# A minibinder for a tetracycline repressor-like domain

Target, a tetracycline repressor-like C-terminal domain-containing protein from Actinomycetes: MTTSHPTTSDLRAGRAELTRFVRERADLTSRELGFGWAGVAAAPSTYQQLRGAFAHSQETGDPLPVSSLFCESTTYDSPEDNIRFRYYHDVHHVRLGLSFNLDDELELAQWHLNVLALAGFGKGSLPYELLTADLVGQIFLMGVIGRFPLDQSRFVATCHEAGLVSGLLAEIRRLP

Starting binder, 63 residues: MNYFDFDFKSDKNIKHRIRFFLILLLQYGDDEDDVKEMIRIFLKRNGVLDLFDIVLSIYRRRR

Backbone model:
Amino acid sequence: MTTSHPTTSDLRAGRAELTRFVRERADLTSRELGFGWAGVAAAPSTYQQLRGAFAHSQETGDPLPVSSLFCESTTYDSPEDNIRFRYYHDVHHVRLGLSFNLDDELELAQWHLNVLALAGFGKGSLPYELLTADLVGQIFLMGVIGRFPLDQSRFVATCHEAGLVSGLLAEIRRLP
Amino acid sequence: MNYFDFDFKSDKNIKHRIRFFLILLLQYGDDEDDVKEMIRIFLKRNGVLDLFDIVLSIYRRRR
Repeated sequence: MTTSHPTTSDLRAGRAELTRFVRERADLTSRELGFGWAGVAAAPSTYQQLRGAFAHSQETGDPLPVSSLFCESTTYDSPEDNIRFRYYHDVHHVRLGLSFNLDDELELAQWHLNVLALAGFGKGSLPYELLTADLVGQIFLMGVIGRFPLDQSRFVATCHEAGLVSGLLAEIRRLP
Repeated sequence: MNYFDFDFKSDKNIKHRIRFFLILLLQYGDDEDDVKEMIRIFLKRNGVLDLFDIVLSIYRRRR
């Protein structure tokens, strides 16, 4: 298949740019809030639990617990960078008043994409397209079949290469 | 397992789920054959495959 898709080298560069963005956003956010994050196996899993954990971190300075599970295959440069994104994402659920329903998750995903665009990686840039596949792709997949991708890095690459909907279909065909 | 934590109680309304799904298909769908297959999969999983022609026609009118 001959399309105008980036090479493997280009994908690594786009991933590195996106990872740098997430590192900067997580660091800035932790300075603004006065607390950072800690990867844990049993992190808050409801919006109410997350609000409670956020309030606790605000009061004490203790790190916000975020999930460390399923970070090995990631859109970012490392599992630790995936955890940074989870922190950044989770605190903005609370800061923006967005619950865990599909509409609110999509709104938060769009917020992330807008911030990324304002940072110089607008629509059509590789970091923007990778983050779109990562966030909107997962929301879409969960909405259609109620499951996460088997391999996040492969899923994101497939969605970027083939288009989001075609990549979703390919992922569904891989699932048992 | 969970990158996102979804509240499925608020997403149980099938009409709302179809609308949400169509919005994403309209925004991100390139290949109509793949869009049609995605519509079929979604509706089948929700027990409303009989709505396929209606939902596909809405997609086609709006795209």

The site is a largely hydrophobic, helical surface. The binder's first helix lays Phe20, Phe21, Leu24, Leu25 and Tyr28 across a patch that includes target Leu106, Val136, Phe140 and Val165. Its second helix meets target Val144, Ile145 and Leu169, while an N-terminal arm reaches toward target Phe85, Phe100 and Phe148.

All structures and binding changes here come from a computational model that assesses predicted interfaces, and none is measured. Each trial is compared with the working design, the best so far.

## The N-terminal arm

Q: Binder Phe4 rests against target His89, Glu105, Leu135, Gln138 and Ile139, and binder Asp5 against target Ser45 and Phe100. Does F4L+D5G weaken or strengthen the grip?

A: Neither: the predicted grip is essentially unchanged, and the starting binder remains the working design. Leu4 moves to target Arg86, Gly5 only grazes the surface, and binder Phe6 loses target Leu102. That so much can shift without cost suggests the arm's exact placement matters little.

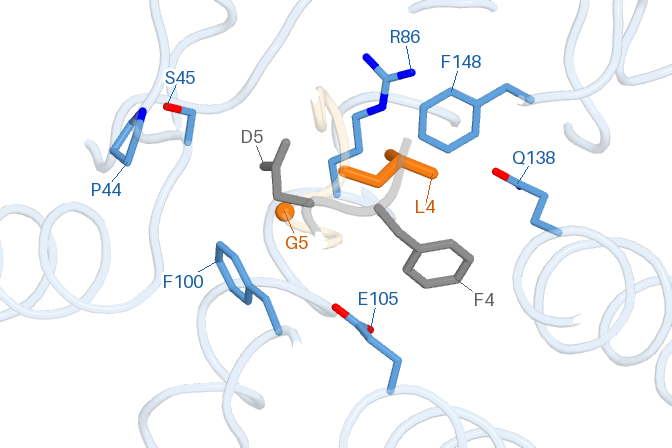
F4L+D5G near target Ser45, Arg86 and Phe100, with old side chains gray, new ones orange and target residues blue. Only one of the repeated predictions is pictured each time, with dashes for its possible hydrogen bonds; the text counts only contacts that most of the models share.

Q: Binder Asp11, in the loop before the first helix, hydrogen-bonds to the backbone of target Leu102. Is D11E tolerated without loss of affinity?

A: Yes, with predicted affinity unchanged, though it is not adopted. The longer glutamate finds no lasting partner. An exposed hydrogen bond may be worth little when water can take its place.

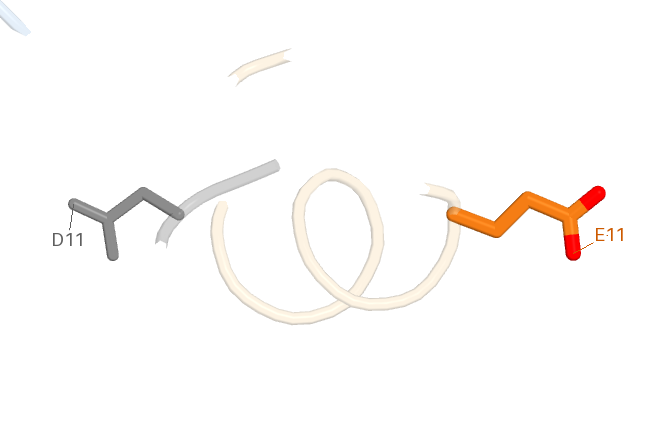
D11E, with the old binder laid onto the new pose and no target residue close enough to draw.

Q: Binder Tyr3 lies against target Phe85, Arg86 and Leu135. Does Y3F leave binding intact?

A: Yes, modelled binding is essentially untouched, and the working design keeps tyrosine. Phe3 retains target Leu135 and trades the other partners for Gln138, so the hydroxyl appears dispensable.

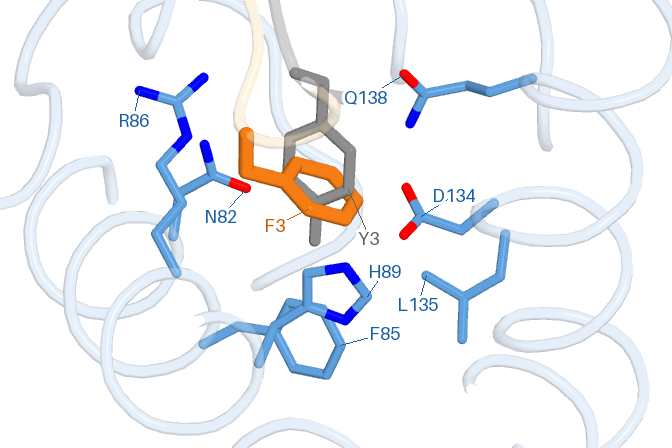
Y3F beside target Phe85, Arg86, Leu135 and Gln138.

Q: Binder Met1 touches target Phe70 and Phe148. What happens to binding when the binder carries M1I?

A: Predicted binding stays level, so Met1 remains. Ile1 settles against target Gln138 and Ile139, and its backbone hydrogen-bonds to target His89, which binder Phe4 gives up. The arm seems to exchange one arrangement for an equivalent one.

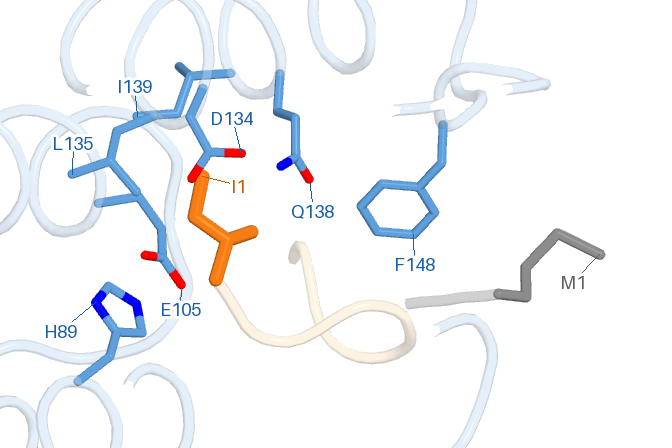
M1I near target His89, Gln138 and Ile139, with the old binder laid onto the new pose.

## Around the ends of the helices

Q: Binder Gly29, just past the first helix, skims target Val165. Binder Arg45, on the second helix, leans on target Ile145 and hydrogen-bonds to its backbone. Should G29A+R45V bind worse than the working design?

A: No, it is predicted to bind better and becomes the working design. Ala29 sits against target Val165, while Val45 gives up the hydrogen bond and only brushes target Val144 and Ile145. Binder Met38 gains target Phe140 but loses Ile172, and binder Leu25 and Asp34 each shed a contact. The new methyl group may fill a small hydrophobic gap, but neither replacement is tested alone, so the credit stays shared.

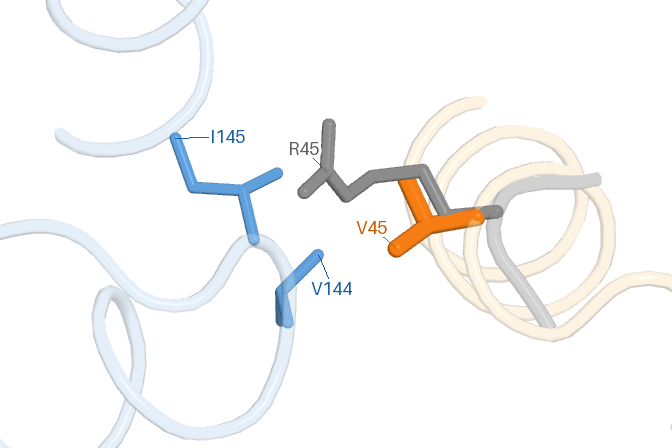
R45V beside target Val144 and Ile145.

Q: Binder Tyr28, at the end of the first helix, spans target Thr132, Val136 and Leu164. What is the likely effect of Y28N?

A: A predicted loss in binding, so tyrosine stays. Asn28 reaches only target Leu164. A short, polar amide probably cannot cover the mostly nonpolar surface that the ring occupies.

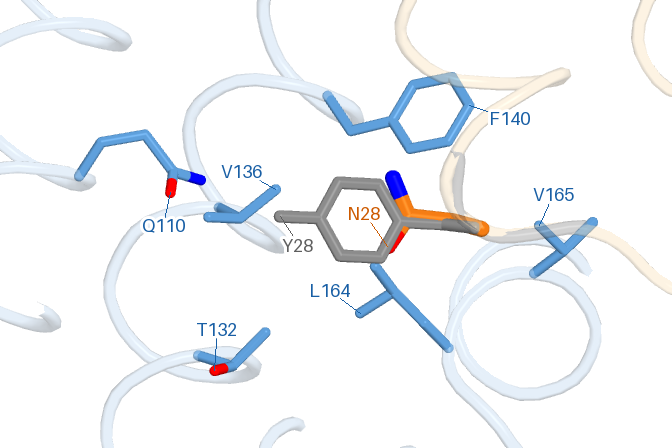
Y28N near target Thr132, Val136 and Leu164.

## The arm and the face of the first helix

Q: In the working design, binder Asp5 grazes target Ser45 and Phe100, while binder Phe6 contacts target Leu102, Glu105 and Met142. Does D5L+F6A loosen or tighten the grip?

A: Neither, according to the model, and the pair is set aside. Leu5 just reaches target Glu105, and Ala6 brushes target Ser45 and Phe100. Even this well-connected ring seems expendable, perhaps because the helices provide most of the hold.

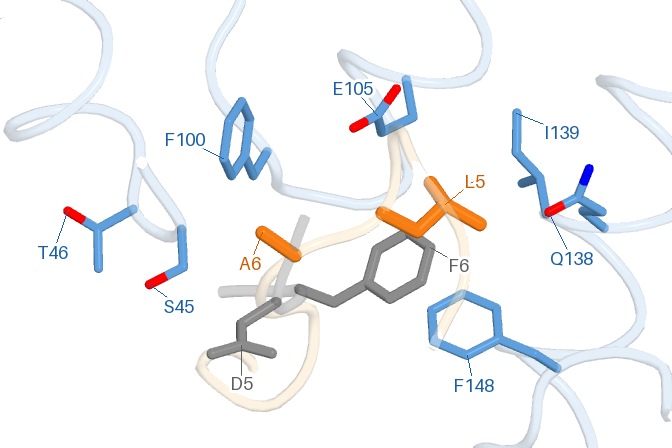
D5L+F6A near target Ser45, Phe100 and Glu105, with the old binder laid onto the new pose.

Q: Binder Tyr3 now touches target Leu135, and binder Leu24, in the first helix, sits against target Leu106 and Phe140. Is Y3H+L24K tolerated without loss of affinity?

A: No, predicted affinity falls sharply, and the pair is dropped. His3 meets target Phe85 and hydrogen-bonds to Asp134. Lys24 keeps leucine's neighbours, while binder Met38 loses target Phe140. Placing a charge between hydrophobic side chains strips it of water without supplying a counter-charge. That makes Lys24 the likelier cause, although the trial does not separate it from His3.

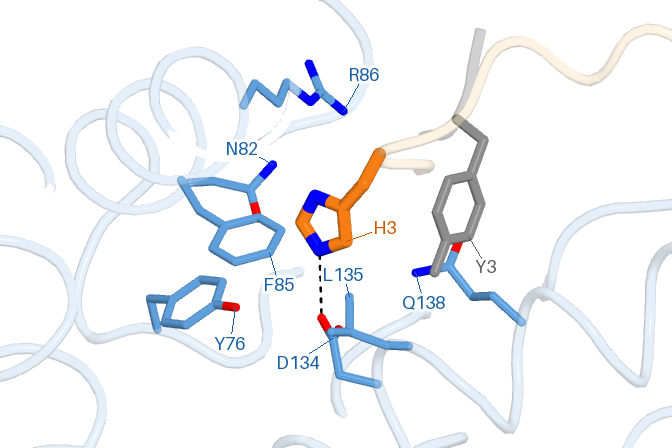
Y3H near target Phe85, Asp134 and Leu135.

Q: Binder Met1 now only flits past target Arg86, Gln138 and Gln152, and binder Phe4 has no settled partner. Does M1L+F4L leave binding intact?

A: Yes, computed binding is about the same, and the working design stands. Neither leucine engages the target consistently, and binder Phe6 loses target Glu105 and Met142. This again fits a loosely held arm.

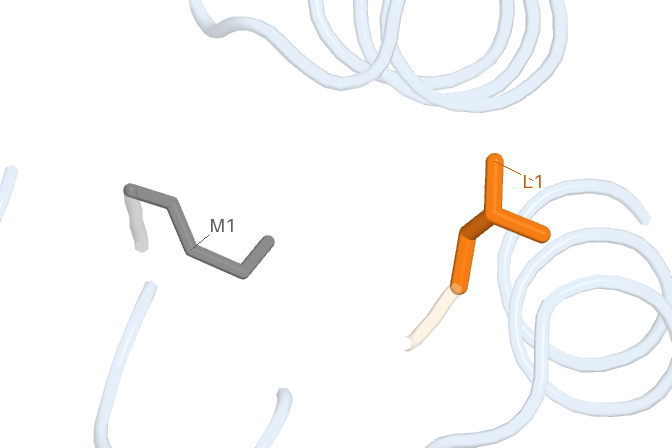
M1L, with the old binder laid onto the new pose and no target residue within drawing range.

Q: Binder Asn2 touches target Phe148, and binder Phe6 touches target Leu102, Glu105 and Met142. What happens to binding with N2S+F6Y?

A: The model expects it to stay level, and the pair is not kept. Both new residues lack lasting contacts, while binder Phe4 takes over target Phe148. The arm's aromatic rings may be able to stand in for one another.

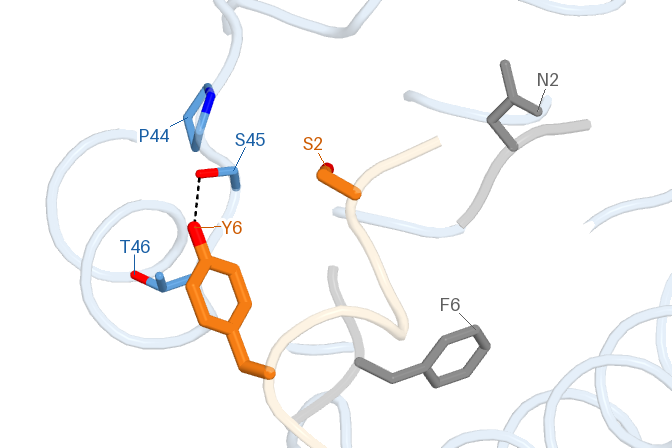
N2S+F6Y near target Pro44, Ser45 and Thr46, with the old binder laid onto the new pose.

Q: On the first helix, binder Phe20 nestles among target Leu102, Asp103, Leu106 and Ile139, and binder Leu24 meets target Leu106 and Phe140. Should F20Y+L24M bind worse than the working design?

A: Yes, it is predicted to bind worse and is discarded. Tyr20 loses target Leu102 and Ile139, whereas Met24 keeps leucine's partners and adds target Val136. The hydroxyl may unseat the ring, or flexible methionine may fit less snugly than leucine. The pair leaves both explanations open.

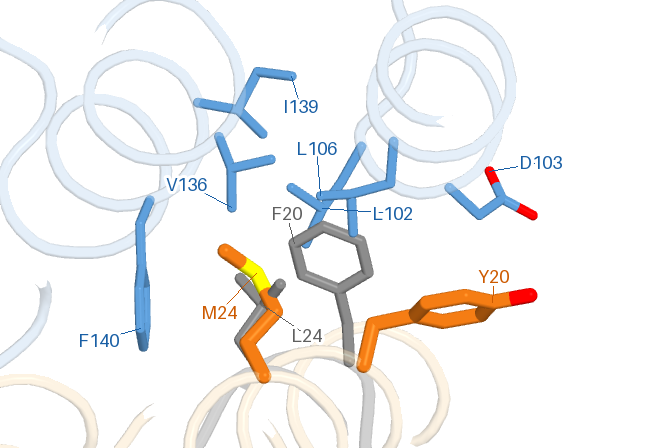
F20Y+L24M among target Leu102, Asp103, Leu106, Val136, Ile139 and Phe140.

## The second helix

Q: Binder Phe42 rests on target Val144. What is the likely effect of F42I?

A: A predicted gain in binding, and the working design becomes G29A+F42I+R45V. Ile42 touches the same valine, so its own contacts do not explain the result. Elsewhere, binder Phe21 gains target Gly143, binder Leu25 regains target Val165, and binder Tyr3 reaches target Phe70. The smaller side chain may let the helices settle closer to the target.

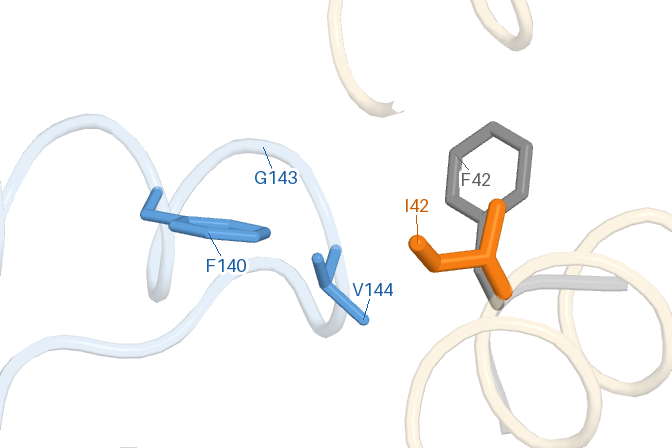
F42I beside target Phe140, Gly143 and Val144.

## The first helix and its flanking loops

Q: Binder Ile23, in the first helix, has no regular target partner, while binder Tyr28 covers target Thr132, Val136 and Leu164. Does I23E+Y28N weaken or strengthen the grip?

A: It weakens the predicted grip and is not retained. Glu23 also stays clear of the target, and Asn28 again holds only target Leu164. Since Y28N was unfavorable alone, losing the ring is probably explanation enough.

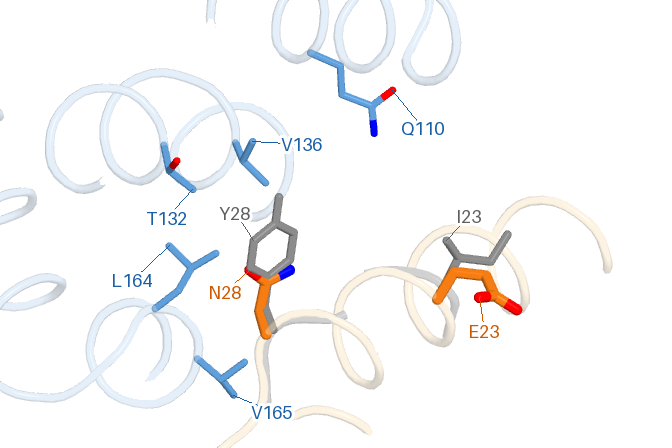
I23E+Y28N, with target Thr132, Val136, Leu164 and Val165 drawn.

Q: Binder Asp30, in the loop between the helices, grazes target Gly163. Is D30K tolerated without loss of affinity?

A: Yes, computed affinity is unchanged, and the working design keeps aspartate. Lys30 forms no persistent contact. Indifference to a charge reversal suggests that this position mostly faces water.

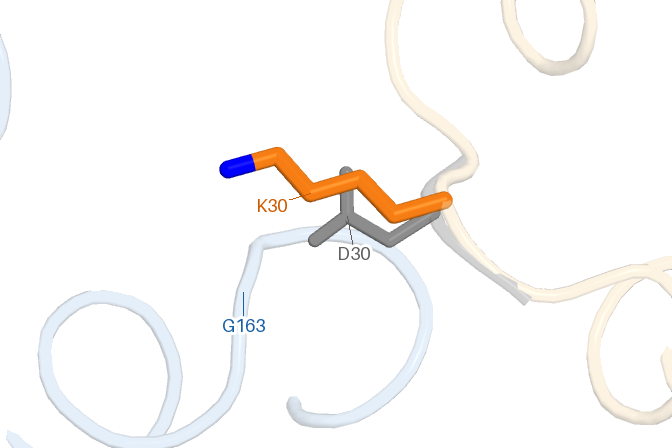
D30K beside target Gly163.

Q: Binder Gln27, on the first helix, makes no lasting target contact, and binder Asp30 lies just within reach of target Gly163. Does Q27E+D30K leave binding intact?

A: Yes, predicted binding is essentially untouched, so neither is carried forward. Glu27 forms a salt bridge with target Lys123, and Lys30 skims target Gly163. As D30K alone is also neutral, the bridge seems to add little, perhaps because pairing exposed charges only just repays their lost hydration.

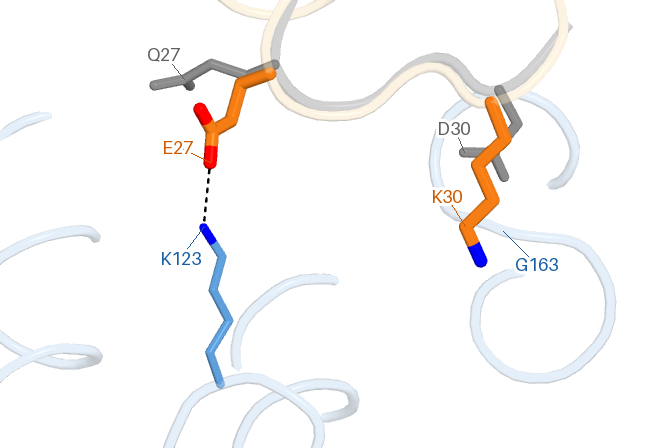
Q27E+D30K near target Lys123 and Gly163.

Q: Binder Asn2 lightly touches target Phe70, Arg86 and Phe148, while binder Leu25, in the first helix, bridges target Phe140 and Val165. What happens to binding with N2Y+L25V?

A: Predicted binding deteriorates, and the working design stands. Tyr2 only grazes target Phe148, and Val25 keeps target Phe140 but loses Val165. Valine is shorter than leucine and less suited to a helix, making it the likelier cause given the arm's tolerance, though it is not isolated.

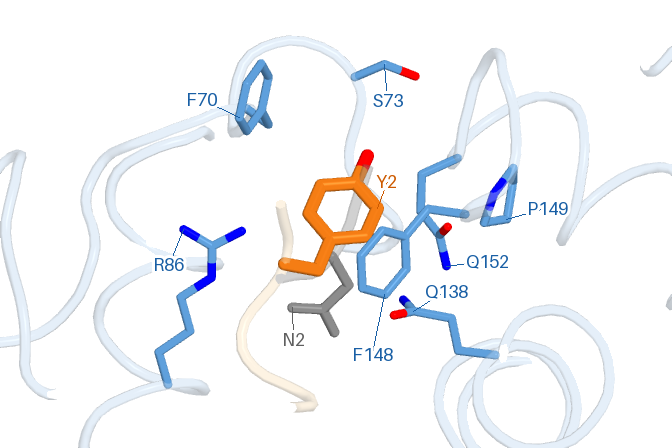
N2Y near target Phe70, Arg86 and Phe148, with the old binder laid onto the new pose.

Q: Binder Ala29 sits against target Val165. Should A29R bind worse than the working design?

A: Yes, the model expects weaker binding, so alanine stays. Arg29 has no stable partner, and although binder Asp30 gains a hydrogen bond to the backbone of target Leu164, the arm loses several contacts. A long, charged side chain probably cannot use the small nonpolar spot that suits a methyl group.

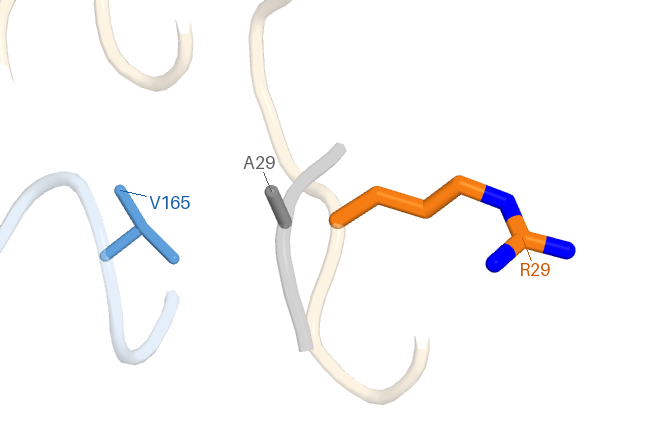
A29R beside target Val165.

## What this target wants from a binder

The best design overall carries G29A+F42I+R45V. It is predicted to bind far better than the starting binder, with a confidently modelled interface.

Final sequence: MNYFDFDFKSDKNIKHRIRFFLILLLQYADDEDDVKEMIRIILKVNGVLDLFDIVLSIYRRRR

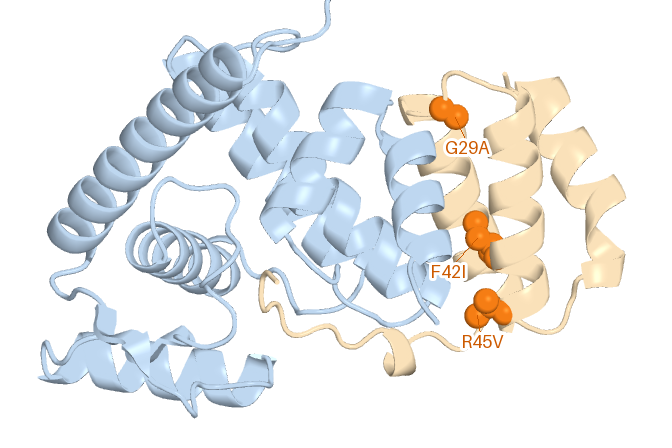
The final complex, with the target pale blue, the binder pale orange and the side chains that differ from the start as orange spheres.

The predictions favor a continuous hydrophobic face on the binder's first helix: phenylalanine at 20 against target Leu102 and Ile139, leucines at 24 and 25 around target Phe140, and tyrosine at 28 over target Val136 and Leu164. The evidence for Tyr28 is direct, while that for the others comes from paired replacements. Binder Phe21 and Met38 extend this face, and binder Asp7, His16 and Arg17 supply hydrogen bonds, but none of these is varied.

At the edges, the model prefers compact nonpolar residues: alanine at binder position 29 beside target Val165, and isoleucine over phenylalanine at 42 beside target Val144. Valine at 45 is supported only together with Ala29.

The predictions argue against charge at binder positions 24 and 29, a small polar residue at 28, and probably a shorter side chain at 25. Reworking the tip of the arm or adding a peripheral salt bridge brings no computed gain, so the fit of the helices to the hydrophobic patch appears to matter most.